The binder covers a small, mixed patch on the target, a cupin domain from Enterobacterales. A short strand, R24 to S26, runs through the middle. Around it lie loop residues G21, R22, D23, E27, P28, L49 and P68. The patch offers positive charge at R22 and R24, negative charge at D23 and E27, and greasy surface at I25, L49 and the two prolines.

The binder is a nanobody, and both chains are numbered sequentially from the first residue shown. All structures and outcomes here are computed, not measured, so every effect on binding is a prediction.

Target sequence: MLSSAPADSRRDIYTVVAQPGRDRISEPHMHGVSEHIIIMSGRALVGPLDNPVELQVGDYIHYPGDEPHIMRALEPNTMAVMVIDKQN

Starting nanobody: QVQLVESGGGLVQTGDSLRLSCAASGRTFTIKVMGWFRQAPGKERELVAAITWASGWAYYADFAKGRFTISRDNAKNMLYLRMSSLKPEDTAVYYCAASLLSYIDTSGEDYNYWGQGTQVTVSS

In silico complex, binder last:
């Protein structure tokens, strides 16, 4: 975790390194949570488990975090920045 | 340190049901995800199902959907796999695994603790 939000706001920033053949499946977050992913290197399928989108370096995706979601690396040592943002 | 002990395996016939259990002990409060993996002779180990420990959200491999149900009992530190409509291709050693990470890894590489396995054999 690179940063965390103050007590009365919720924004967490992570770096993620992913490898092909090692999918990461995440349960739905609470309502009002959104996720933002920026690909820093490599390529990945990212997004809702049933309909992920292919992203490459410099691409960005934002989706509600209240659905199950996946990150699947398509190249070795794929790196992304993930922001988990809770509004309220 | 967490210890995992599976039970409930055995020899059954095609179409039967079987329930596997896994007892967790030790520093179990650190567990974030638990799952069942299986390995048949000559095949790679594969995820069957996994469950998030706190919330109970479950993920299933395609072959398990509709036939298998993963569940847990936090108070007893037990993980379960109910298998129904068993087929010969379900024959494998089934392993209980626990992860300290909050996501479900399908490869098994990110699981910190493993049981010894329990054999399930499904005859035709």
């Amino acid at each position: 975790m690179l940063s965390s939000a103050p007590a009365d706001s919720r924004r967490d920033i992570y770096t993620v390194v992913a490898q092909p053949g090692r999918d990461r499946i995440s349960e739905p977050h609470m309502h009002g949570v959104s996720e933002h992913i920026i690909i820093m290197s490599g390529r990945a399928l990212v997004g809702p488990l049933d309909n992920p989108v292919e992203l490459q370096v410099g691409d960005y995706i934002h989706y509600p975090g209240d659905e199950p979601h996946i990150m699947r690396a398509l190249e070795p040592n794929t790196m992304a920045v993930m922001v988990i943002d809770k509004q309220n | 340190q967490v210890q995992l002990v599976e039970s409930g395996g055995g020899l059954v016939q095609t179409g039967d049901s079987l329930r596997l259990s896994c007892a967790a002990s030790g520093r179990t409060f650190t567990i974030k995800v638990m799952g069942w993996f299986r390995q048949a002779p000559g095949k790679e180990r594969e995820l069957v199902a996994a469950i998030t420990w706190a919330s109970g959200w479950a993920y299933y491999a395609d072959f398990a959907k509709g036939r298998f149900t993963i569940s847990r009992d936090n108070a007893k530190n037990m993980l379960y796999l109910r298998m129904s409509s068993l087929k010969p291709e379900d024959t494998a050693v089934y392993y209980c695994a626990a992860s300290l990470l909050s996501y479900i890894d399908t490869s098994g590489e990110d699981y910190n603790y493993w049981g010894q396995g329990t054999q399930v054999t499904v005859s035709s």

In the starting model, the second binding loop (CDR2) supplies W57, which lies across I25, E27, P28 and P68 of the target, and Y59, which rests on I25 and L49. T52 and S55 hydrogen-bond to E27. In the third loop (CDR3), Y103 lies against R24, while the backbones of I104 and T106 pair with those of I25 and D23. The T106 side chain also hydrogen-bonds to the D23 backbone, and S107 and E109 sit against R22.

## T52I + Y103N + E109D

T52I + Y103N + E109D appears detrimental to binding in the prediction, and the best design so far stays the starting one. Binder residue T52 hydrogen-bonds to target E27, Y103 covers R24, and E109 touches R22. The candidate's new side chains have no reliable modeled position, so their contacts are unknown. N103 lacks the aromatic ring that lies against R24, which may contribute, but the three replacements can't be separated.

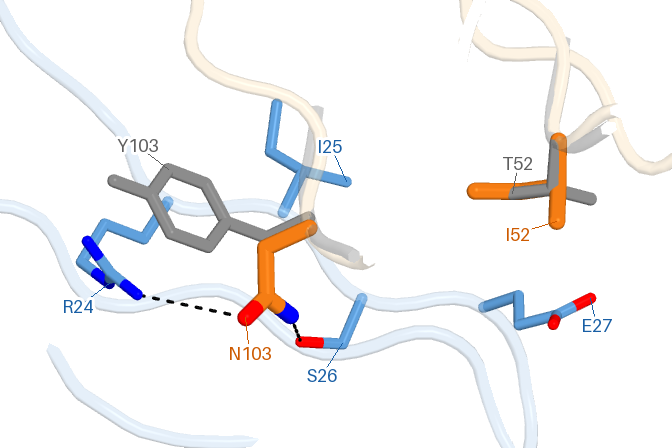
Y103N and T52I, with the old side chains gray, the new ones orange and target residues including R24 and E27 blue. Each close-up shows one of several predicted models, with close polar atoms joined by dashes; the text counts only contacts that most of the models share.

## T52I + Y59R + E109T

T52I + Y59R + E109T probably impairs binding, and the predicted loss is large. The starting design is kept. Y59 normally rests on the target's greasy I25 and L49, T52 bonds to E27, and E109 meets R22. The model doesn't place the replacements with confidence. One plausible problem is R59, which brings a positive charge to an oily spot, though the other two changes may share the blame.

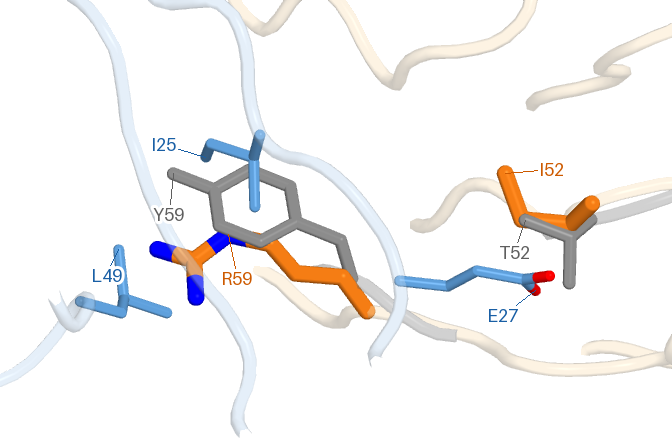
Y59R and T52I, shown with target residues I25, E27 and L49.

## Y103W + D110W

Y103W + D110W was evaluated for its effect on binding to the target, and the predicted call is unfavorable. The best design so far is unchanged. Y103 sits against target R24, while D110 only grazes R22. Where the two tryptophans settle is uncertain. D110W removes a negative charge near positively charged R22, a likely cost, but Y103W changes at the same time.

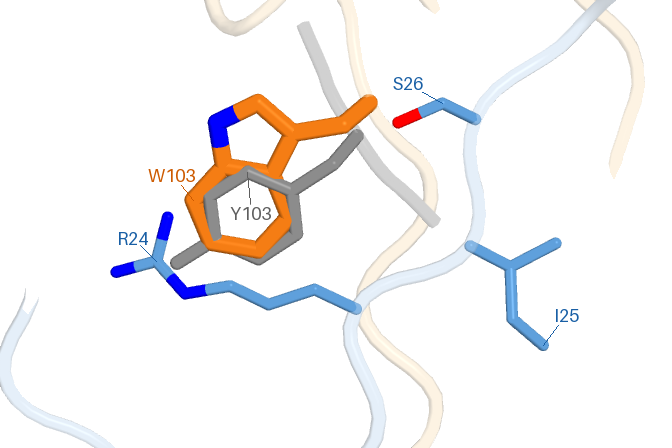
Y103W beside target residues R24, I25 and S26.

## Y103W + I104F

The predicted grip of the Y103W + I104F variant on the target loosens, so the starting design remains the reference. I104 touches target I25 with its side chain and pairs with it through the backbone, next to Y103 on R24. No trustworthy pose shows what survives. The larger F104 may crowd this spot, but the pair doesn't reveal which replacement matters more.

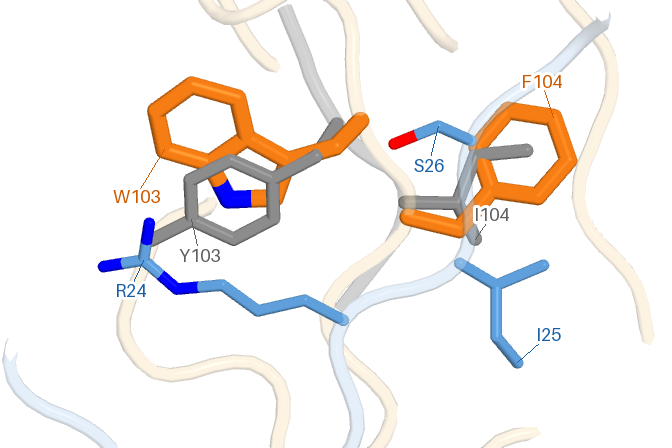
Y103W and I104F near target residues R24, I25 and S26.

## T52R

T52R appears strongly detrimental to binding in the prediction, and it is not carried forward. This is a single replacement, so the effect belongs to position 52. T52 hydrogen-bonds to target E27 and rests against it. An arginine should attract that glutamate, so simple charge doesn't explain the result, and the modeled position of R52 is too uncertain to help.

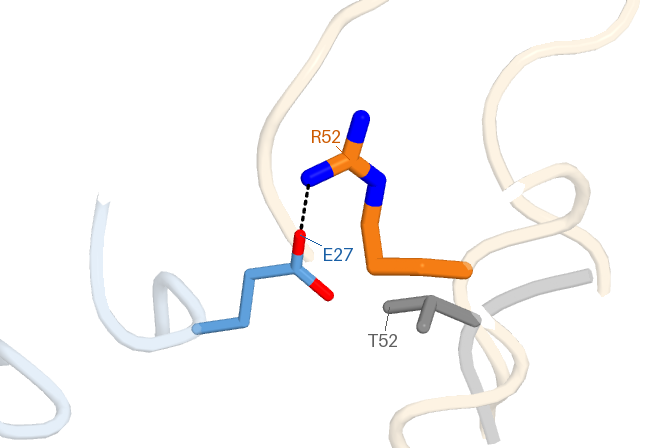
T52R facing target residue E27.

## Y59H + Y103R

Y59H + Y103R probably impairs binding, again by a large predicted margin. The starting design stays in place. The two tyrosines cover different parts of the target: Y59 lies on I25 and L49, Y103 on R24. Neither new side chain is placed dependably. R103 would bring positive charge towards the positive R24, so repulsion is a reasonable suspicion, with Y59H a possible partner in the loss.

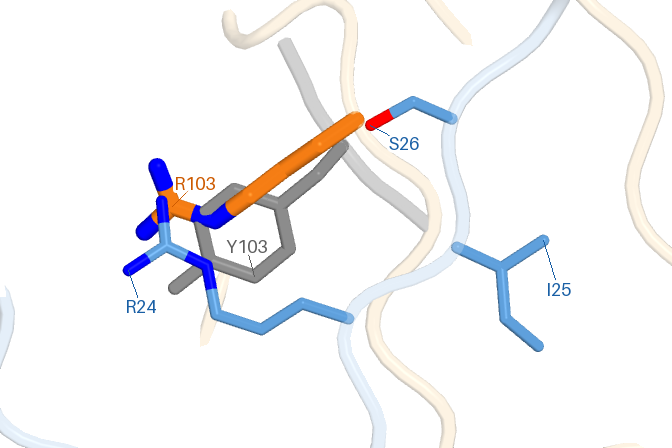
Y103R beside target residues R24, I25 and S26.

## Y103F + T106K + D110W

Y103F + T106K + D110W was evaluated for its effect on binding to the target, and the predicted call is strongly unfavorable. Nothing is carried forward. T106 holds target D23 through both backbone and side chain, Y103 covers R24, and D110 skims R22. The new contacts can't be read with confidence. K106 lacks the hydroxyl that T106 uses to bond to the D23 backbone, which may hurt, but no single replacement can be blamed.

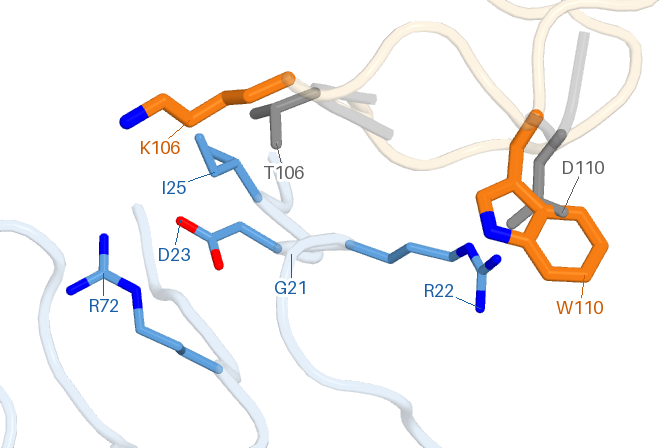
T106K and D110W around target residues R22 and D23.

## Y59M

The predicted grip of the Y59M variant on the target loosens, and the best design so far keeps its tyrosine. Here the effect is isolated. Y59 lies against target residues I25 and L49. Methionine is also greasy, but it has no aromatic ring, and that missing flat surface may be the cost. The pose of M59 is not clear enough to confirm this.

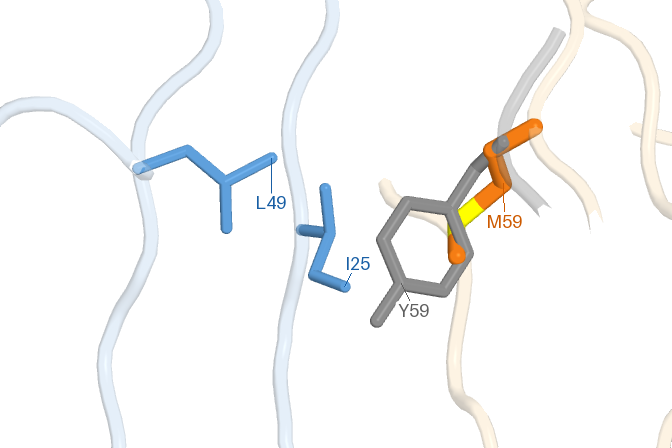
Y59M against target residues I25 and L49.

## Y103F

Y103F appears inconsequential for binding in the prediction, ranking about level with the starting design, which is retained. F103 still lies against target R24, just as Y103 does. The two side chains differ only by a hydroxyl group, so the aromatic ring probably does most of the work here.

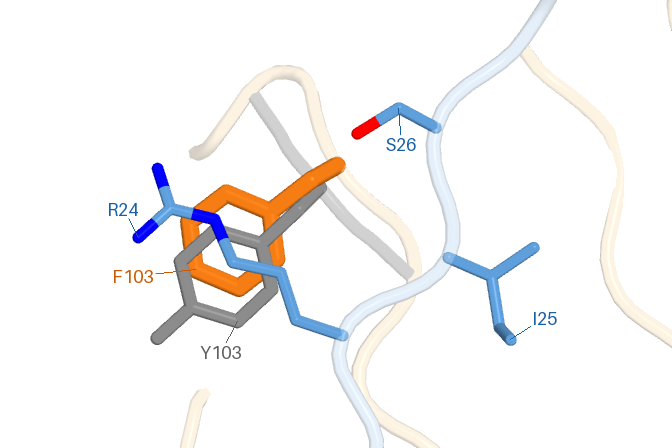
Y103F beside target residues R24, I25 and S26.

## T52S + Y59K

T52S + Y59K probably impairs binding, with a large predicted loss, and the starting design stands. T52 bonds to target E27, and Y59 covers I25 and L49. The replacements have no dependable modeled contacts. Serine keeps a hydroxyl at position 52, whereas K59 puts a charge beside greasy residues. That makes Y59K the likelier source of trouble, though the pair doesn't prove it.

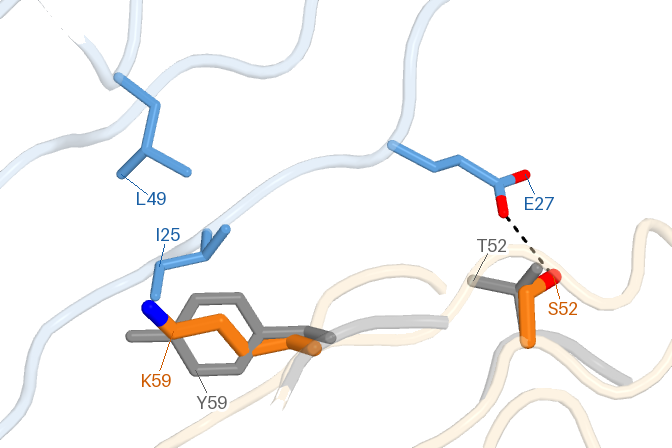
Y59K and T52S near target residues I25, E27 and L49.

## W57H

W57H was evaluated for its effect on binding to the target, and the predicted call is strongly unfavorable. The best design so far keeps W57. That tryptophan touches target residues I25, E27, P28 and P68, more than any other binder side chain. Histidine is smaller and more polar, so it probably can't replace that broad greasy surface, although its own pose is unresolved.

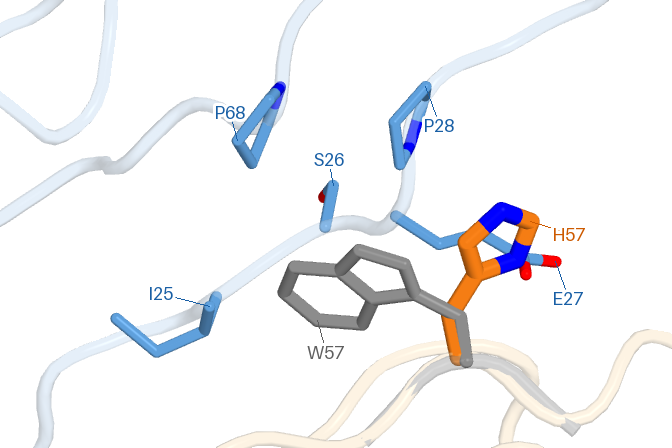
W57H, laid onto the earlier design's pose, near target residues I25, E27, P28 and P68.

## W57H + Y103E + E109W

The predicted grip of the W57H + Y103E + E109W variant on the target loosens greatly, leaving the starting design in place. W57 spans I25 and the prolines, Y103 lies on R24, and E109 meets R22. The new arrangement is not modeled reliably. W57H alone already carries a large predicted loss, so shrinking that side chain probably contributes here too. What the other two replacements add is unknown.

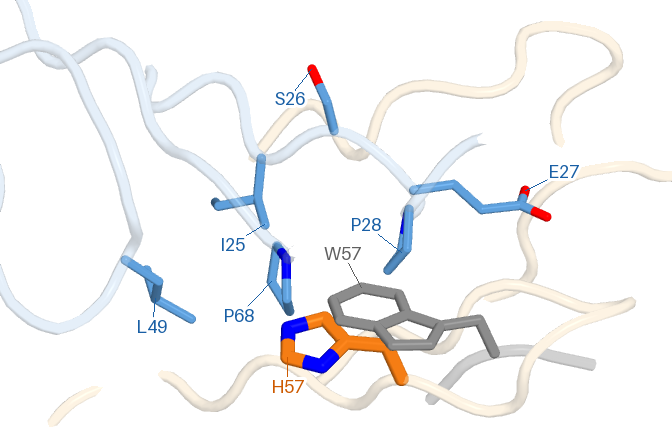
W57H beside target residues including I25, P28 and P68.

## S107G

S107G appears beneficial to binding in the prediction and becomes the best design so far, so G107 is carried forward. S107 rests against target R22, while G107 only brushes it. Meanwhile binder residue D105, itself unchanged, gains a salt bridge with R22. This opposite-charge pairing may more than repay the small contact lost.

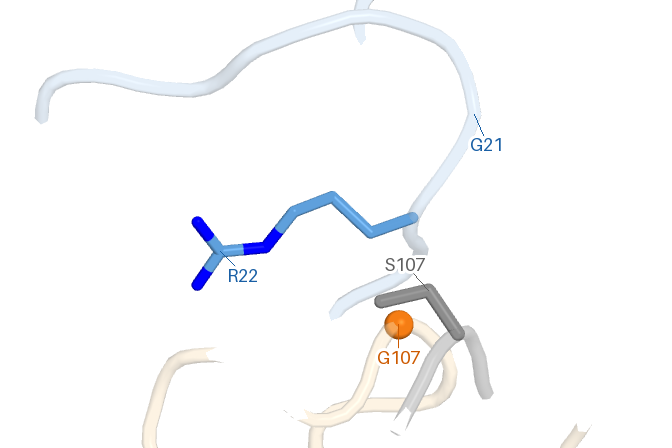
S107G beside target residues G21 and R22.

## S55F + E109D

S55F + E109D probably impairs binding compared with the G107 design, which is kept. S55 hydrogen-bonds to target E27; F55 touches E27 but loses that bond. D109 keeps both the contact and the salt bridge that E109 makes with R22. The lost polar bond is therefore the clearer explanation, although the two replacements were not separated.

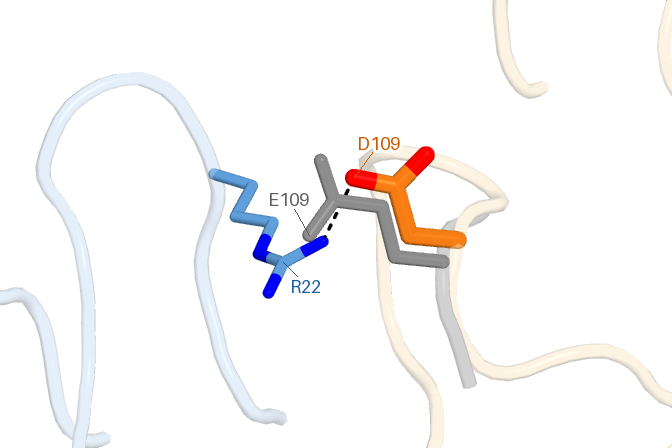
E109D facing target residue R22.

## T52R, on the G107 design

T52R was evaluated for its effect on binding to the target, this time with G107 present, and the predicted call is strongly unfavorable. The G107 design is retained. The pose is now readable: R52 forms a salt bridge with target E27, and W57 gains contact with S26. T106, however, loses its packing against D23. That loss may matter, but the contacts don't fully explain so large a drop.

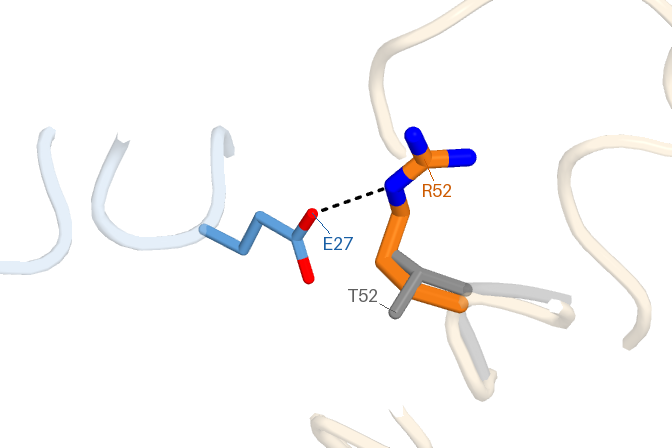
T52R reaching target residue E27.

## Y103Q + I104E

The predicted grip of the Y103Q + I104E variant on the target loosens greatly, and the G107 design still leads. Y103 covers target R24, and I104 meets I25 through side chain and backbone. The positions of the new side chains are unclear. E104 would set a negative charge beside greasy I25, a probable mismatch, while Q103 gives up the aromatic ring. Their shares can't be divided.

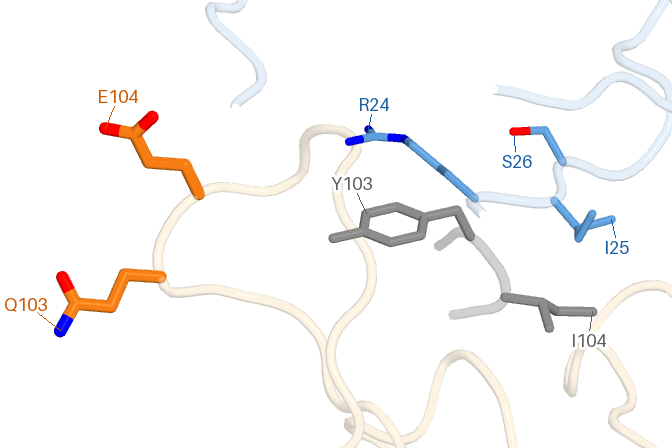
Y103Q and I104E, laid onto the earlier design's pose, near target residues R24, I25 and S26.

## T52I + D105S + G107S

T52I + D105S + G107S appears beneficial to binding in the prediction and becomes the best design so far. I52, S105 and S107 are all carried forward. I52 still lies against target E27 but no longer hydrogen-bonds to it. S105 gives up the salt bridge with R22, while S107 and D110 now pack there. I104 loses side-chain contact with I25, and E109 loses its packing on R22. With losses and gains this mixed, the contacts don't show why the set ranks higher.

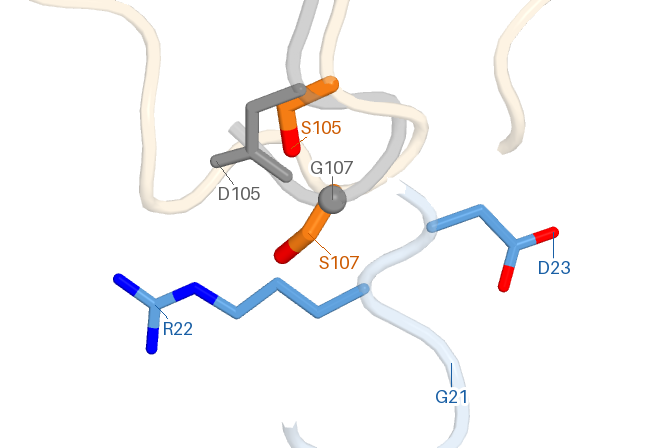
D105S and G107S around target residues G21, R22 and D23.

## I52M + S107G

I52M + S107G probably improves binding over the I52, S105, S107 design. It becomes the new best, carrying M52 and G107 alongside the retained S105. M52 keeps the contact with target E27. G107 only grazes G21 and R22, while E109 regains its packing on R22 and D110 loses its own. Regained contact from E109 may help, but the benefit can't be assigned to either replacement.

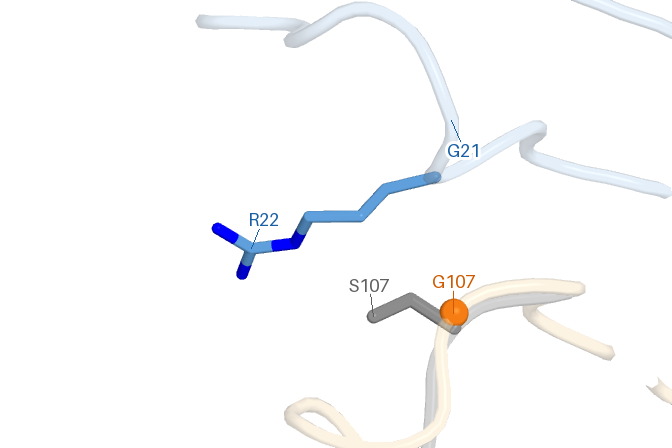
S107G near target residues G21 and R22.

## The final design

This last candidate is the overall best, predicted to bind far better than the starting nanobody. It differs from the start by T52M + D105S + S107G. Its modeled interface is confident, with W57 reaching S26 as well as its original partners and D110 forming a salt bridge with R22.

Final nanobody: QVQLVESGGGLVQTGDSLRLSCAASGRTFTIKVMGWFRQAPGKERELVAAIMWASGWAYYADFAKGRFTISRDNAKNMLYLRMSSLKPEDTAVYYCAASLLSYISTGGEDYNYWGQGTQVTVSS

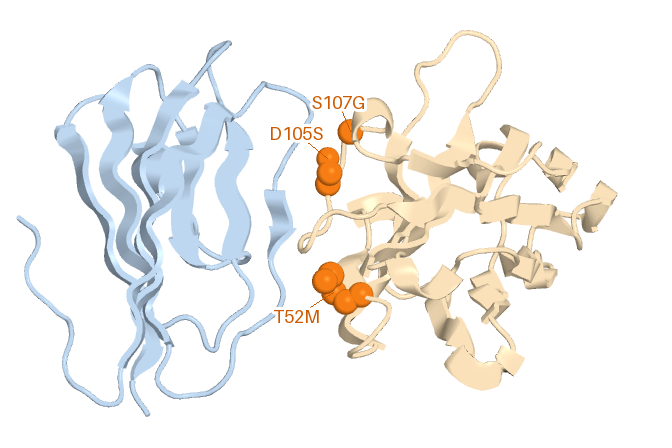
The whole final complex, with the target pale blue, the binder pale orange and the side chains that differ from the start as orange spheres.

## What this target wants from a binder

The predictions favor a broad aromatic anchor at W57, set against I25, P28 and P68 of the target. Histidine there is costly even on its own. They also favor tyrosine at 59 against I25 and L49. Methionine alone is worse, and candidates with arginine, lysine or histidine there do much worse, though always alongside other replacements.

At 103, an aromatic ring suits R24, and phenylalanine serves about as well as tyrosine. Tryptophan appears only in losing pairs, so its own effect is open. Beside it, I104 and T106 are best left alone: their backbones pair with the I25 and D23 strand and loop, and every candidate that changes either one loses, though never as a single replacement.

Near E27, the predictions favor an uncharged side chain at 52. Isoleucine and methionine both occur in improved designs, but isoleucine also occurs in losing combinations. Arginine fails twice by itself, even with a salt bridge in view, so matching charge is not enough. Keeping S55 preserves a hydrogen bond to E27, though its replacement was tested only in a pair.

Around R22, glycine at 107 is favored over serine in the one direct comparison, and negative charge at 109 and 110 looks worth keeping. Not every acid is essential, since D105S sits in the best design. Above all, the predictions advise against putting charge on the greasy patch or giving up broad aromatic contact for a single new polar bond.